# Side-chain swaps in a minibinder against HutX

The starting design was a 92-residue minibinder against HutX, a cytosolic heme carrier protein from Gammaproteobacteria.

Target sequence: MASATHETVTDLEQVRQQLAQSADGILEDMARQARCSMRDIIHCLPRSLWTEVRGRHFINVMHSLSDWGDLVTVVHNQDVILEFKGPIPRGKTGHGFFNLHGGTGLSGHLRPERCAHIVFVRRPFMGMETASIQFFNETGECMFKVFLGRDEQRQLRRDQLDLFERLQKALLNLDQADQEACA

Starting binder sequence: EPLDYDFLLELYRRIKRGLTPGDKPLEEIVTNMMARAAILLIRIELLEEEAADSDDDDDADELRREAAELRREAEAIAAEMEEYLRIVEARQ

The two are predicted to dock like this:
Amino acid sequence: MASATHETVTDLEQVRQQLAQSADGILEDMARQARCSMRDIIHCLPRSLWTEVRGRHFINVMHSLSDWGDLVTVVHNQDVILEFKGPIPRGKTGHGFFNLHGGTGLSGHLRPERCAHIVFVRRPFMGMETASIQFFNETGECMFKVFLGRDEQRQLRRDQLDLFERLQKALLNLDQADQEACA
Amino acid sequence: EPLDYDFLLELYRRIKRGLTPGDKPLEEIVTNMMARAAILLIRIELLEEEAADSDDDDDADELRREAAELRREAEAIAAEMEEYLRIVEARQ
């Protein structure tokens, strides 16, 4: 009992120290090795690299993303990594889902009520700068992620990065204002 | 008086201060309205910045027309929020 508790704390501290030295790497492997959630690993990143907002913003974030053009949508769980490169269609609620109807592009059915947290993340991956919006359920498991696209020089698209930064600021400020009103 | 994020945020705070635990459905509606309006303002600001930077007068005018349409939508949301504020404050 005491031995397992000590090892768990040490593992998270080791992950935090590793990510302070380099925020690159496969975060899913780190979560598996540390036996913690993906949200826990995201919170181990340096604080300047992530911004978390409430999952209540799910539908509005998805509607905003539908105006950003081509993105990379990733489902990464224990069993699959699926990637779709293209626009996120404007979705519509119905029958308990947020429904994406992209024709021959991205289609699907998402449960907004399952989303407890949304995290804006900027970090290197394989030596390249990335920016993503990641969606987490109540237990901190990643539901899916949306990565910004790149221009012809393989840099993050400036138009999308401007949208990313403004959206995270607006939603963070809204969540902070909500907490102040409750106090 | 131009609609901006700080105005919307203060309006949101005033409504929230007047809500009780029994007002959860209204709280959800107003929170969603605030988030929608904030997202519209982001789009408006970027369109207006792009229009100001454009060397083509026709492109700039088209961007400004799009921004104006979005601004009317955001103003409609703000007006609806002001009506909710009047309702909440009338209960005080």

All structures and binding effects described here were computational predictions, with no experimental measurement behind them.

The binder laid two helices across a mostly helical face of HutX. From helix 1, Y5, Y12, R13 and K16 followed the target's C-terminal stretch from A170 onward. Helix 2 ran from target R56 and N60, past L167, to R166, which paired with binder E45 and E49. Each mutant was built on the best design so far, called the reference, and compared with it.

## A35→V

This swap in helix 2 was predicted to be strongly advantageous. Alanine had touched only target N60, whereas valine also reached L171, and binder L46 picked up target D162. The branched side chain probably filled spare room with nonpolar surface. The mutant became the reference.

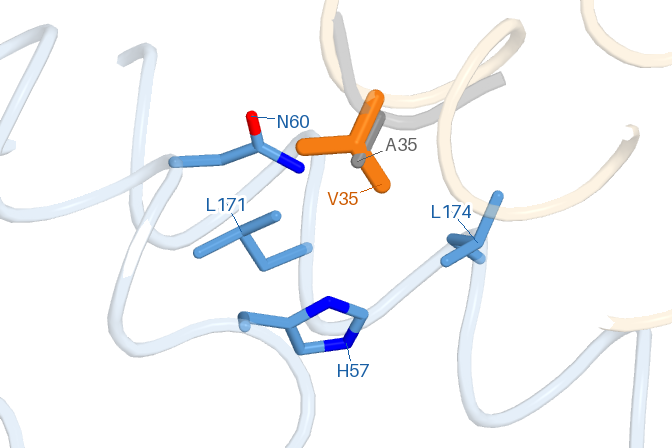
A35→V near target H57, N60, L171 and L174, with the old side chain gray, the new one orange and target residues blue. Throughout, dashed lines are the polar contacts of just the one model drawn; the text counts only contacts that most of the models share.

## I39→N

Asparagine at position 39 was predicted to be severely damaging, and I39 stayed. The isoleucine had extended from helix 2 to target N60, S64 and L167, while the mutant could not be placed reliably. Burying a polar amide against leucine would probably be costly.

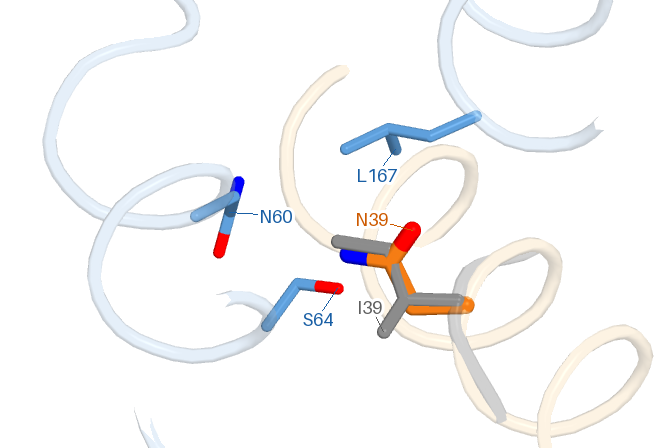
I39→N laid onto the earlier design's pose, beside target N60, S64 and L167.

## E45→Q

The prediction for E45→Q, farther along helix 2, was heavily damaging, so the swap was dropped. Glutamate had formed a salt bridge with target R166, and the mutant's binding position was uncertain. Because glutamine is similar in size but neutral, the charge was probably what mattered.

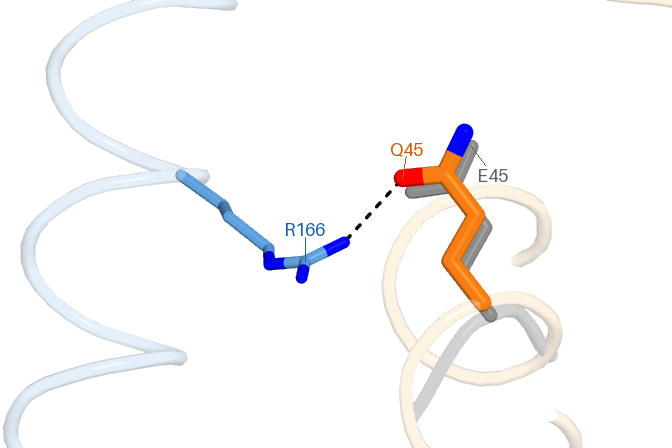
E45→Q beside target R166.

## V35→S

Serine at position 35 was predicted to be very damaging, and valine was retained. The valine had rested against target N60 and L171, but no dependable arrangement emerged with serine. Taken with the alanine result, this suggested a site that rewarded nonpolar bulk and poorly accommodated a hydroxyl.

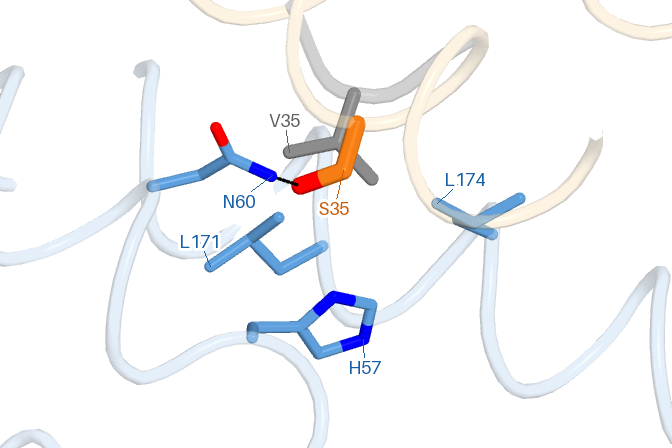
V35→S near target H57, N60, L171 and L174.

## T31→L and R43→K

Together, these helix 2 swaps were predicted to be advantageous, and both entered the reference. L31 kept threonine's contact with target R56 and added L174. K43 formed a salt bridge with target D67, where arginine had found no steady partner. Binder L9 also met L174, while binder R13 lost its bridge to E180. Better hydrophobic cover or the new charge pair could have helped, but neither swap was tested alone.

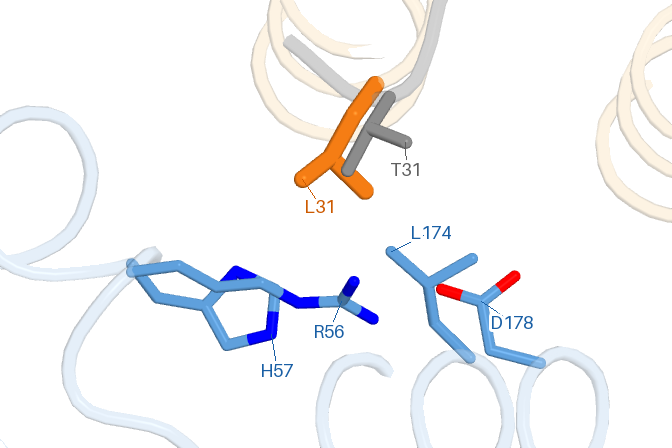
T31→L near target R56, H57, L174 and D178.

## N32→H

N32→H was predicted to be damaging and was discarded. Both side chains hydrogen-bonded from helix 2 to target N60, and the mutant even gained a salt bridge between binder E28 and target R56. The contacts did not explain the setback.

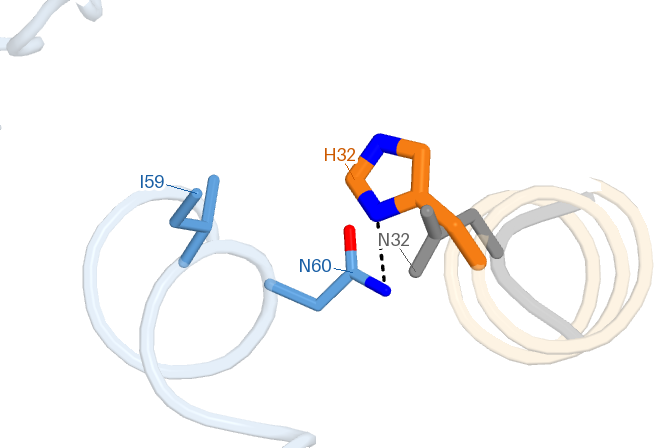
N32→H beside target I59 and N60.

## Y5→F

Removing this helix 1 hydroxyl was predicted to be damaging, so tyrosine remained. Phenylalanine still lay against target A170 and N173 but could not make the hydrogen bond to the A170 backbone. That bond probably helped secure the start of the helix.

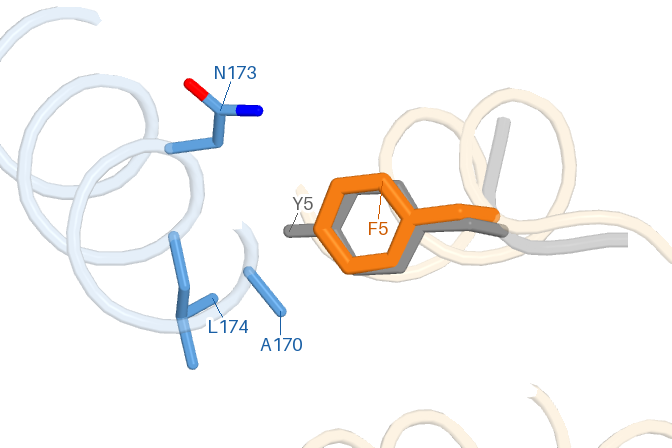
Y5→F beside target A170, N173 and L174.

## K16→L

A strongly damaging effect was predicted for K16→L in helix 1, and it was not kept. Leucine touched target D178 and A181 but gave up lysine's salt bridge to D178. Although binder R13 regained E180, binder L9 and L31 lost target L174, and I42 lost L167. The charge pair may have helped seat the wider interface.

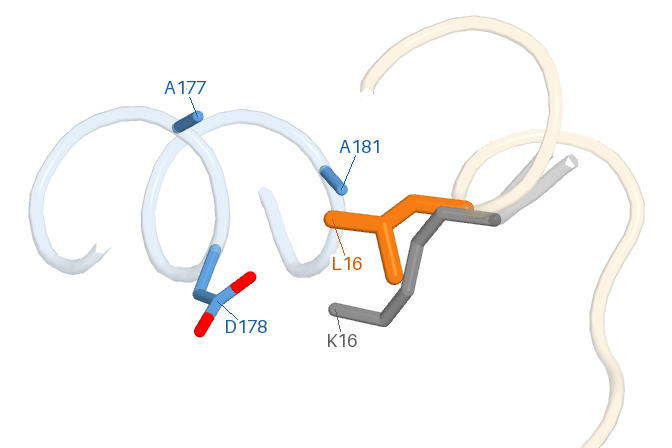
K16→L near target A177, D178 and A181.

## Y5→F and I42→V

This combination was predicted to be severely damaging, leaving the reference unchanged. F5 again lacked the bond to the target's A170 backbone. In helix 2, the shorter V42 kept isoleucine's contact with target R166 but lost L167, and binder V35 lost L171. The penalty exceeded that of Y5→F alone, suggesting that shortening I42 added harm in this background.

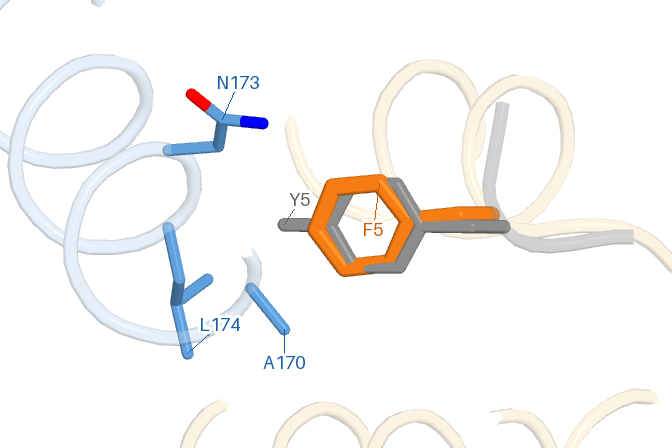
Y5→F in the double mutant, beside target A170, N173 and L174.

## I39→L

Leucine at position 39 was predicted to be highly damaging and was set aside. It retained target S64 but lost N60 and L167. Nearby, binder V35, I42 and L46 lost target L171, L167 and D162, respectively. Since leucine and isoleucine differ only in branching, this site appeared to need a particular shape as well as hydrophobicity.

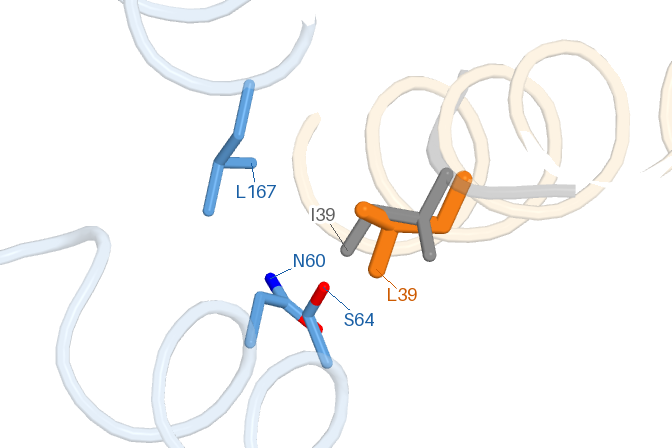
I39→L among target N60, S64 and L167.

## L31→F

L31→F was predicted to be advantageous, giving a new reference. The ring kept target R56 and L174 and added H57, plausibly because its broad face suited flat arginine and histidine groups. Binder E27 and E28 also formed salt bridges with R56. The gain came even though binder V35 lost L171 and binder K16 sat near the like-charged R56.

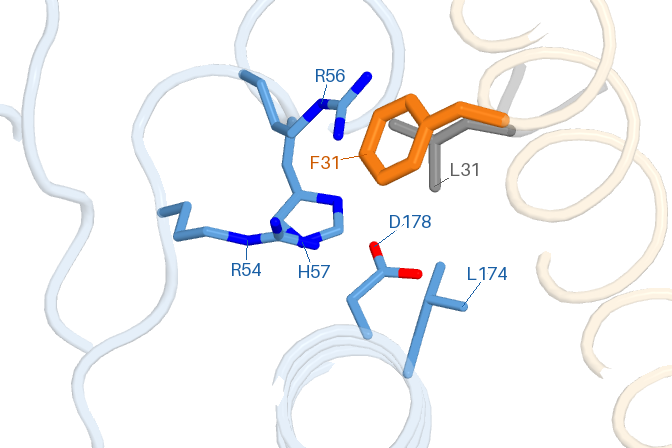
L31→F near target R54, R56, H57, L174 and D178.

## L9→Q and I39→M

The paired swaps were predicted to be very damaging, and neither was carried forward. In helix 1, Q9 kept target A177 but traded L174 for N173. M39 held only L167, losing N60 and S64, and binder Y5 lost its hold on A170 and N173. The result fitted a preference for isoleucine at 39, though blame could not be divided between the swaps.

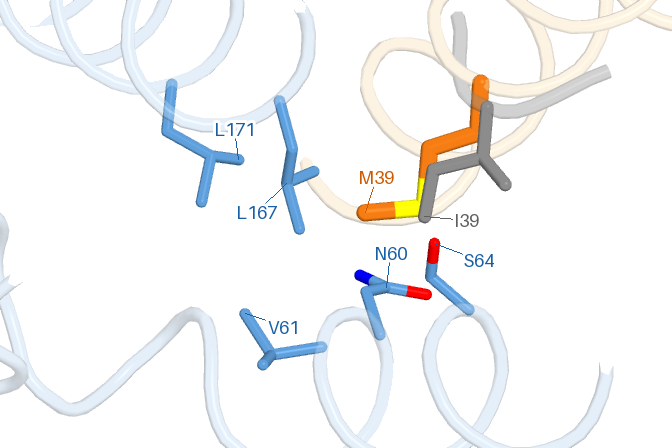
I39→M among target N60, V61, S64, L167 and L171.

## L46→W

Tryptophan at this helix 2 position was predicted to be greatly damaging, so leucine stayed. It kept target L163 and reached D159 but lost D162 and R166. Far away, binder Y5 lost its hydrogen bond and Y12 lost target L174, suggesting that the bulky ring had shifted the whole binder.

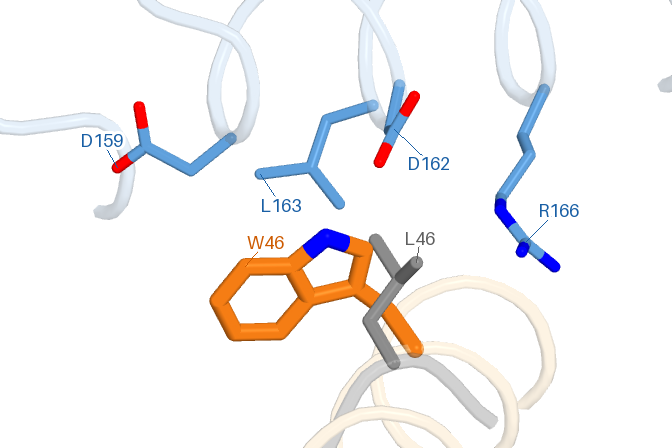
L46→W near target D159, D162, L163 and R166.

## R36→Y

For R36→Y in helix 2, the prediction was strongly damaging, and arginine was kept. It had only grazed target N60, and tyrosine brushed N60 and R90 just as lightly. Binder F31 lost target L174, but the local contacts offered little explanation for so large an effect.

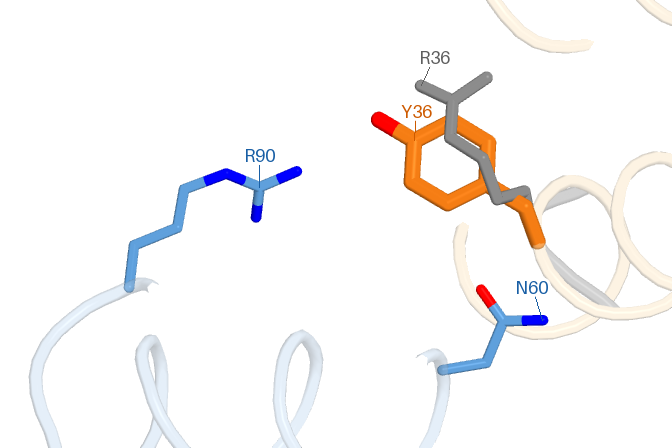
R36→Y near target N60 and R90.

## Y12→V

Y12→V in helix 1 was predicted to be severely damaging and was not adopted. Tyrosine had lain against target L174 and D178 and hydrogen-bonded to D178. Valine made no steady contact, and binder F31 also lost L174. The site probably needed tyrosine's reach, its hydroxyl or both.

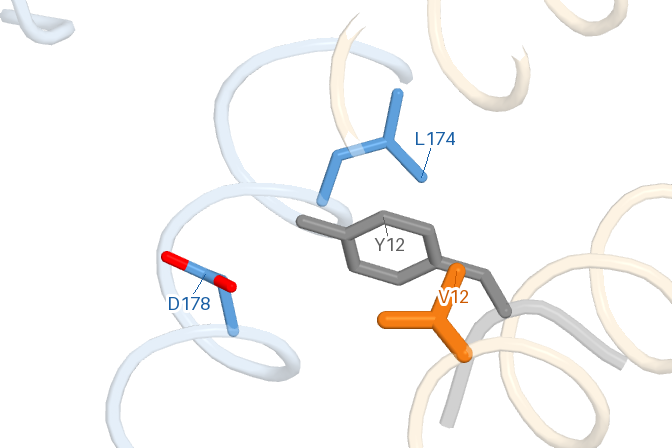
Y12→V beside target L174 and D178.

## The resulting design

The best design carried A35→V, R43→K and T31→F, the last reached by way of leucine. It was predicted to bind far better than the start, with a confidently modelled interface.

Final binder sequence: EPLDYDFLLELYRRIKRGLTPGDKPLEEIVFNMMVRAAILLIKIELLEEEAADSDDDDDADELRREAAELRREAEAIAAEMEEYLRIVEARQ

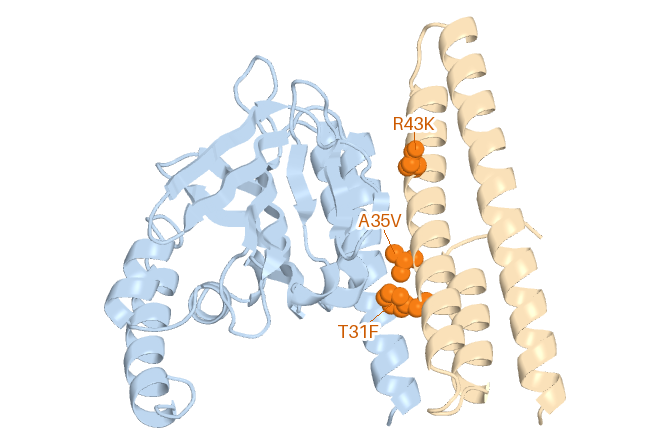
The final complex, with the target pale blue, the binder pale orange and side chains that differ from the start as orange spheres.

## What HutX wanted from a binder

The predictions favored closely fitted nonpolar side chains along binder helix 2: an aromatic ring at 31 against target R56, H57 and L174, valine at 35 by N60, isoleucines at 39 and 42 over L167, and leucine at 46 by L163.

Around these, they favored Y5 hydrogen-bonded to the target's A170 backbone, Y12 and K16 engaging D178, and a negative charge at 45 facing R166. Binder N32 and R36 were better left alone, for unclear reasons. K43 paired with target D67 and L9 covered L174, though neither contribution was isolated.

The changes to avoid, on these predictions, were polar side chains at 35 or 39, altered branching at 39, extra bulk at 46, and removal of the tyrosine hydrogen bonds or the charges at 16 and 45.